Scientist: The target is an archaeal SHSP domain-containing protein: MEPLTHVEEIEDSIIIYVDLPFVRKEDISIYLRGRLLEISAVTKVSVEKFNFGVFHRREEMKKFRKVFSLPYEVEPHSAKAKYQNGILKITLKKKVKREEIKVR

The starting minibinder is: MNKRFAFRLGIFILLDKAKSEEDKKKIEKFLQESFEKLKKKYPGFKPEDPDVNVDEEDLDEVLREAKELLKKLQQ

The two are predicted to dock like this:
């Protein structure tokens, strides 16, 4: 299932917010390869059903997965992730390509 | 954008703007008090749960008040 997302671009960075309610921080996986950013998470939700006058409770696994194709290269070691209140924030710094031209 | 996601994202961004842990805790206390009021008006309300219908203007007011509080704290 795809989570809801919001993307912000600022001068030096791209910021991605991902809606991952009811997920434990340790169950979130974030992978960056080239321009592809993959976010995945697994959560257990309690599903309650009332069948034939009998109350049933069981756990169901819900999987979240989203792949972003980034519009530019990012500094791979600049990645920061913060998860709070069901929101995952990923910050990636744009790769700065600046060549030094030596005199002489 | 989903209105409940926008509300929760607005809260996240606001708390991320707090300059000190003390200011952040004051905003969190205000938010918790606001959520208790919403629970009285909308039984079963949880900010993370989209299944309880809440008037979006009530959510907007909470976020606006929280933003004003942070602005005052950081003047």
């Amino acid at each position: 299932m795809e989570p809801l997302t919001h993307v912000e671009e600022i001068e030096d960075s791209i910021i991605i917010y991902v809606d991952l309610p009811f997920v434990r921080k340790e169950d979130i996986s974030i992978y960056l390869r080239g321009r592809l950013l993959e976010i995945s998470a697994v959560t257990k939700v309690s599903v309650e059903k009332f069948n034939f006058g009998v109350f049933h409770r069981r756990e169901e696994m819900k999987k979240f997965r989203k792949v972003f194709s980034l519009p530019y290269e990012v500094e791979p070691h600049s990645a920061k992730a913060k998860y709070q209140n069901g929101i995952l924030k990923i910050t990636l710094k744009k790769k700065v390509k600046r060549e030094e031209i030596k005199v002489r | 954008m989903n209105k409940r996601f926008a509300f929760r994202l607005g809260i996240f961004i606001l708390l991320d703007k707090a300059k000190s842990e003390e200011d952040k805790k004051k905003i969190e206390k205000f938010l918790q008090e606001s959520f208790e009021k919403l629970k009285k008006k909308y039984p079963g309300f949880k900010p993370e749960d989209p299944d309880v219908n809440v008037d979006e203007e009530d959510l907007d007011e909470v976020l606006r008040e929280a933003k004003e509080l942070l602005k005052k704290l950081q003047q």

Colleague: All the structures and binding outcomes here are computed, and none is measured.

Scientist: What does F5M do to the binder?

Colleague: Computed binding goes down sharply. F5, in the first helix, lies against the target's L4, T5, H6, D19 and I87, while the methionine mutant has no reliable bound structure. Perhaps this design depends on the ring's broad, rigid surface.

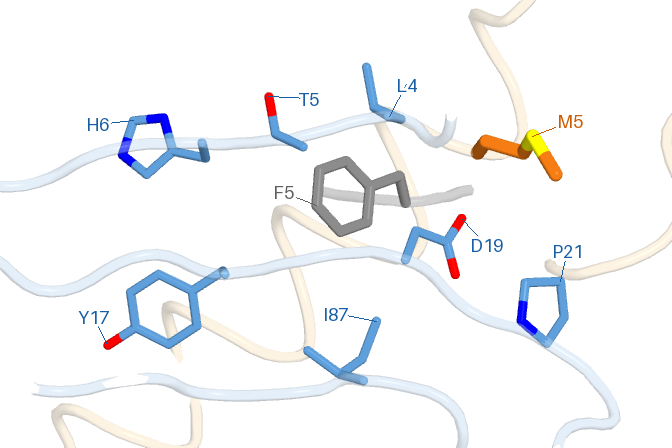
F5M beside target L4, T5, H6, D19 and I87, with the old side chain gray, the new one orange and target residues blue. Here and below, any dashes link polar atoms that lie close in one sampled model; the description keeps to bonds found in a majority of the models.

Scientist: What about L9I+F12Y+I13H, all in that helix?

Colleague: The predicted effect is positive, and this becomes the running best. I9 keeps leucine's contacts with target H6 and Y17. Y12 still rests against target Y17, K82, Q84, I87 and K89, and adds hydrogen bonds to the backbone of K82, Q84 and I87. Where I13 only touched Y17, H13 hydrogen-bonds to it and to target E8. The new bonds plausibly outweigh a lost salt bridge from binder D16 to target K82, though this mutant cannot separate the three changes.

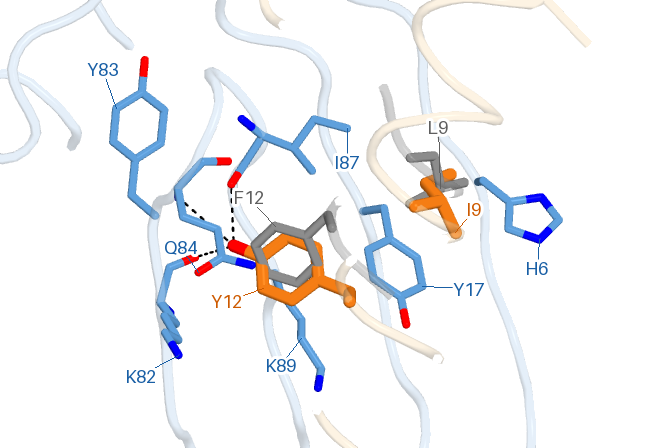
F12Y and L9I with target H6, Y17, K82, Q84, I87 and K89.

Scientist: And F5N+E48D+D49K on top of that?

Colleague: That mutant is far less likely to bind, by the model, and finds no dependable placement. Small, polar asparagine replaces the ring, while two loop residues that touched target F22 are shortened or reversed in charge. Any of these could be responsible.

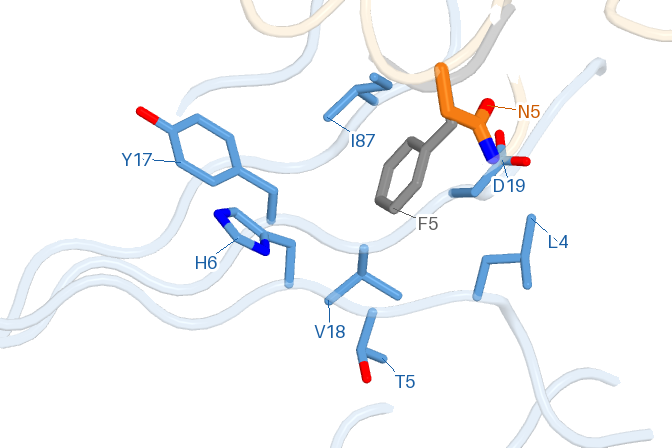
F5N, laid onto the earlier design's pose, near target L4, T5, H6, Y17, D19 and I87.

Scientist: What happens with H13I?

Colleague: It is predicted to be strongly deleterious. Isoleucine touches target Y17 but cannot make histidine's hydrogen bonds to E8 and Y17. Binder Y12 also loses its contact with Y17 and its bond to the K82 backbone. So histidine seems to matter in its own right.

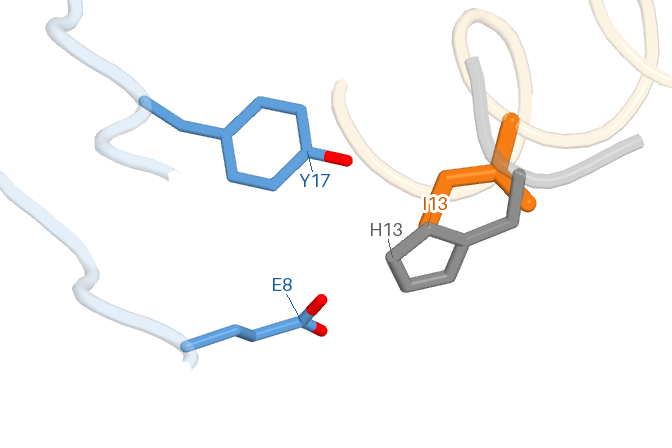
H13I beside target E8 and Y17.

Scientist: How does I9L+Y12M+L63I fare?

Colleague: Computed binding goes down. L9 touches the same target residues as I9, and position 63, in the third helix, has no lasting target contact either way. M12 keeps most of tyrosine's packing but loses all three backbone hydrogen bonds. That is a likely cost, although I9L may contribute.

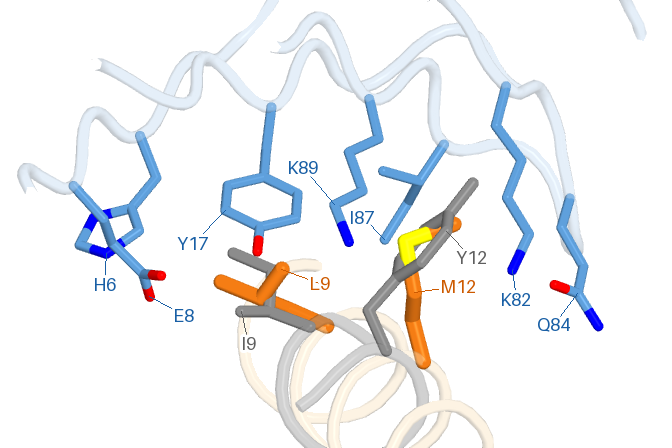
Y12M and I9L with target H6, Y17, K82, Q84, I87 and K89.

Scientist: What about E48F, in the binder's loop?

Colleague: The predicted effect is strongly negative. E48 lies against target F22, and although pairing two aromatic rings sounds attractive, the model cannot place this mutant with confidence. The site may suit a flexible, polar side chain better.

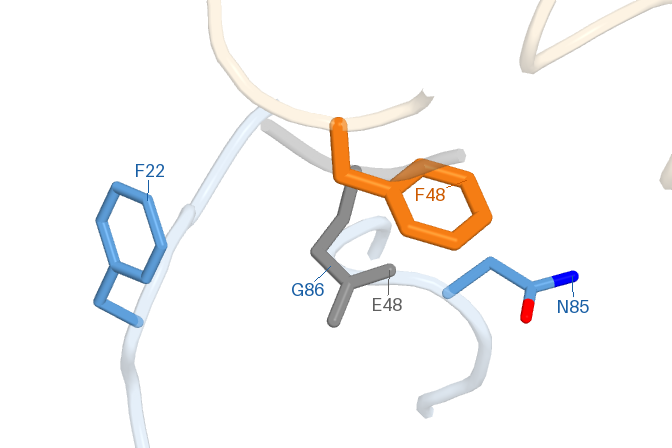
E48F near target F22, N85 and G86.

Scientist: And A6S, in the first helix?

Colleague: It is predicted to be beneficial, so S6 joins the running best. Neither alanine nor serine makes lasting contact with the target, and binder N2 loses its packing against target L4. The contacts do not explain the gain.

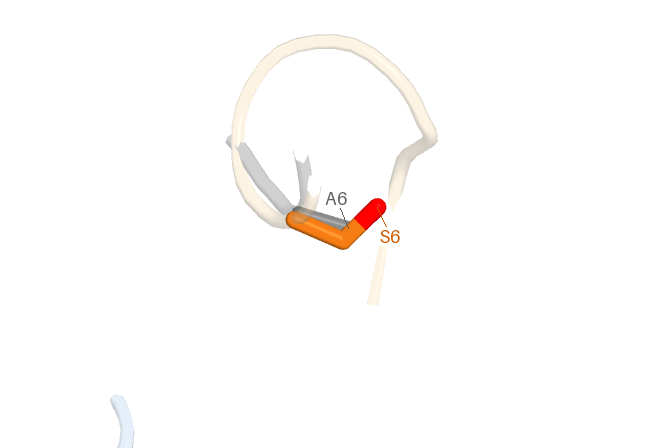
A6S, with no target residue close enough to be drawn.

Scientist: What does H13K do?

Colleague: Computed binding goes down steeply. Lysine trades histidine's hydrogen bonds for a salt bridge with target E8 and packing against Y17. Meanwhile, binder Y12 loses contact with Y17 and its bond to the Q84 backbone. Complementary charge apparently cannot replace the fit of a compact, polar ring.

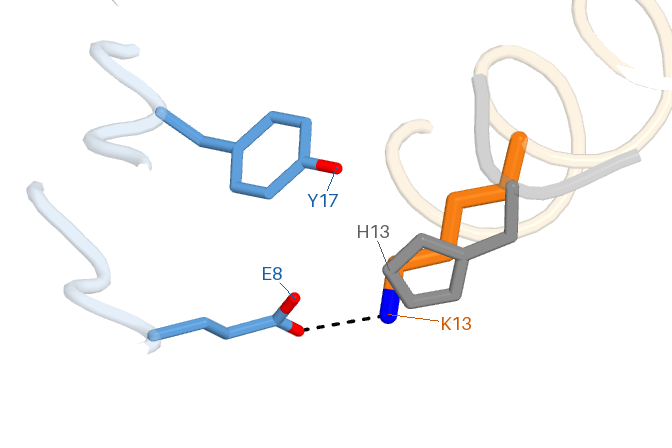
H13K beside target E8 and Y17.

Scientist: How about F5L+L15A+F35I?

Colleague: By the model, it is much less likely to bind, and no convincing complex emerges. Binder L15 and F35 only grazed target Q84 and N85, respectively, whereas F5 was deeply involved. Leucine may fill that site poorly, but shrinking the other two could also unsettle the binder's fold.

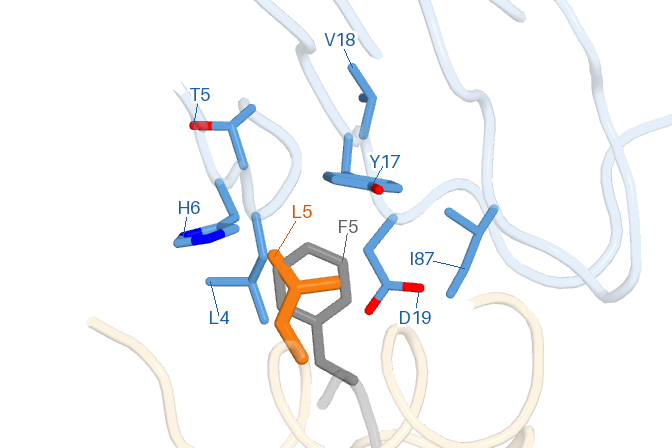
F5L among target L4, T5, H6, Y17, D19 and I87.

Scientist: What does F5M do in the current background?

Colleague: Here computed binding goes up, and M5 is carried forward. Methionine keeps the ring's contacts with target L4, T5, Y17, D19 and I87, giving up only H6. The same change was very costly before the binder had S6, I9, Y12 and H13. Perhaps those now hold the helix well enough for a flexible side chain to settle in.

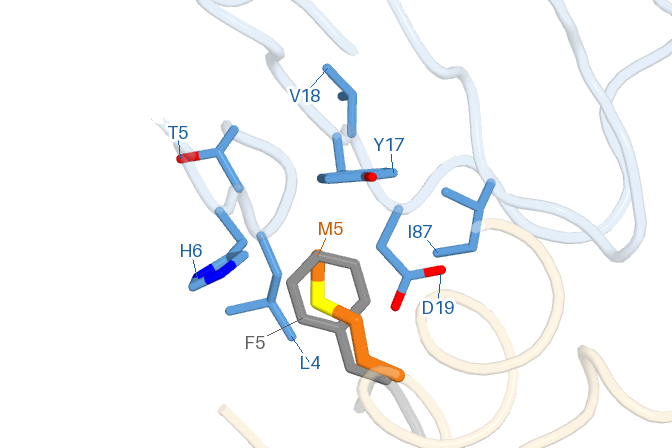
F5M with target L4, T5, H6, Y17, D19 and I87.

Scientist: And F35M, in the second helix?

Colleague: It is predicted to be neutral, and the running best keeps F35. Phenylalanine just brushes target N85 and methionine makes no lasting contact, so little seems to be at stake.

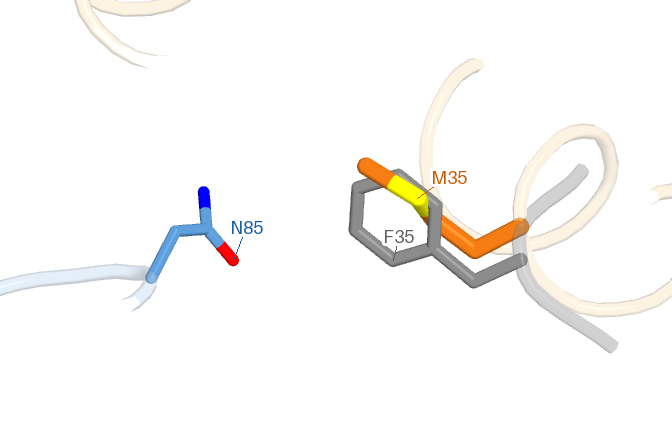
F35M near target N85.

Scientist: What about M5A?

Colleague: The predicted effect is heavily negative, with no trustworthy bound arrangement. A lone methyl group presumably cannot span target L4, T5, Y17, D19 and I87 as methionine does.

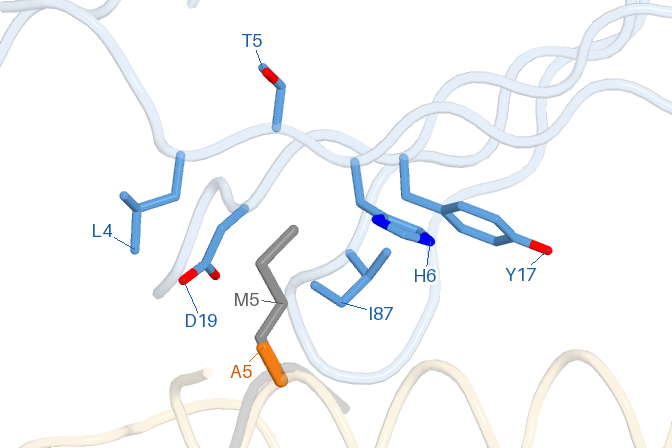
M5A, laid onto the earlier design's pose, near target L4, T5, Y17, D19 and I87.

Scientist: What comes of M5Y+I9F+Y12L?

Colleague: Computed binding goes down a long way, and the binder's placement becomes uncertain. Two bulky rings may crowd the surface around target H6 and Y17, while leucine lacks Y12's hydroxyl for bonding to the target backbone. Their separate effects are unknown.

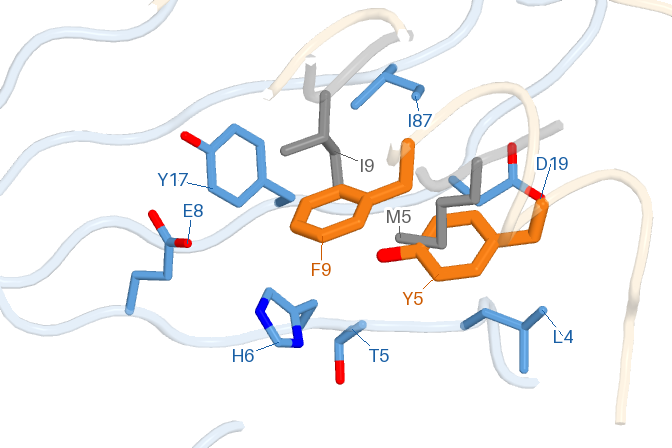
M5Y and I9F with target L4, T5, H6, Y17, D19 and I87.

Scientist: And I9L alone?

Colleague: It is predicted to be severely deleterious. Both side chains touch target H6 and Y17, so the contacts offer no explanation. Isoleucine branches closer to the backbone, and that shape may fit better here.

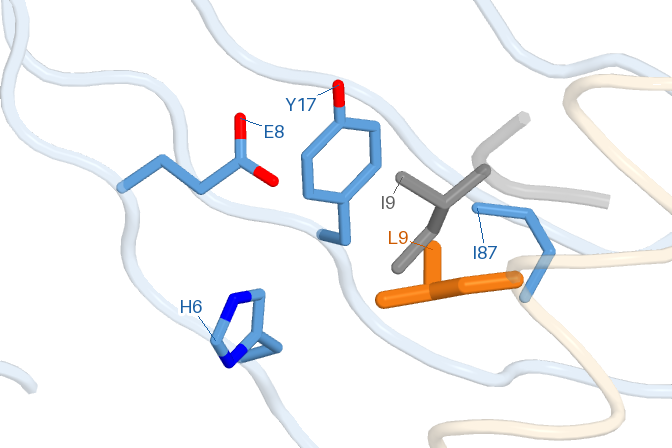
I9L beside target H6, E8, Y17 and I87.

Scientist: What about N2M, near the binder's N-terminus?

Colleague: The model makes this mutant far less likely to bind and gives it no reliable position. N2 only skims target L4, so its contacts hardly account for that. Asparagine often caps the start of a helix, a role methionine might fill poorly.

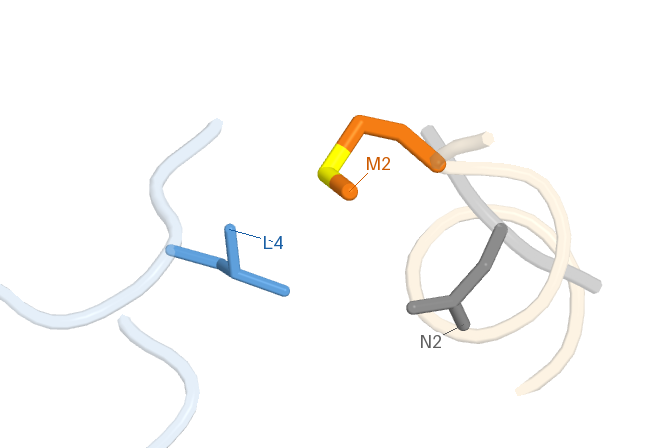
N2M near target L4.

Scientist: How does M5F+H13R+P47V do?

Colleague: The predicted effect is strongly negative. F5 regains contact with target H6, R13 replaces histidine's hydrogen bond to target E8 with a salt bridge, and loop residue V47 touches target N85 as proline did. The first change reverses an earlier gain and the second resembles H13K, but neither can be singled out.

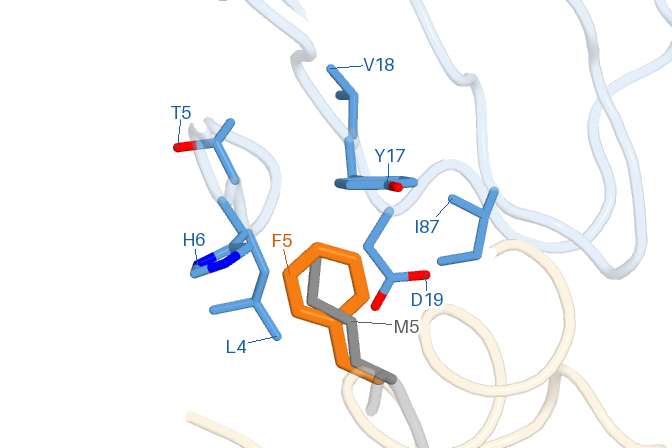
M5F among target L4, T5, H6, Y17, D19 and I87.

Scientist: Which design is best overall?

Colleague: The one carrying F5M+A6S+L9I+F12Y+I13H, with a confidently modelled interface and computed binding far above the start: MNKRMSFRIGIYHLLDKAKSEEDKKKIEKFLQESFEKLKKKYPGFKPEDPDVNVDEEDLDEVLREAKELLKKLQQ

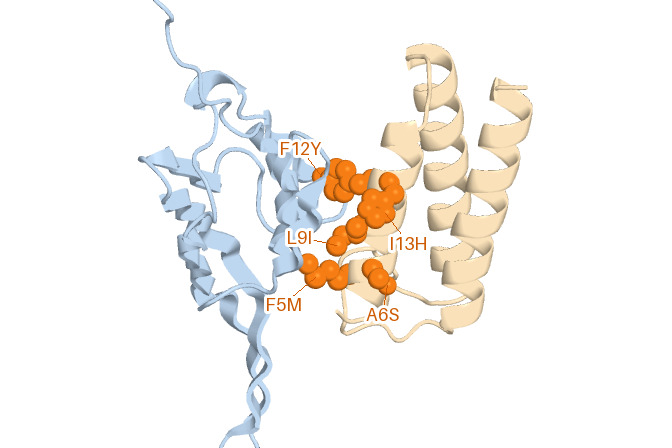
The final complex, with the target pale blue, the binder pale orange and side chains that differ from the start as orange spheres.

Scientist: So what does this target want from a binder?

Colleague: The predictions favor a helix laid across its strands, with binder positions 5, 9, 12 and 13 carrying the interface. Position 5 needs a sizeable hydrophobic side chain against target L4, Y17 and I87, with methionine preferred only once the other changes are in place. Position 9 favors isoleucine against H6 and Y17. Position 12 favors tyrosine, which both packs and bonds to the target backbone, and position 13 favors histidine facing E8.

Around these, the best design keeps salt bridges from binder R8 to target D19 and from binder D16 to target K89, plus loop contacts from E48 and D49 to target F22. Serine is favored at binder position 6, for unclear reasons. The predictions argue against alanine at 5, leucine at 9, isoleucine or a long positive side chain at 13, methionine at 2 and phenylalanine at 48.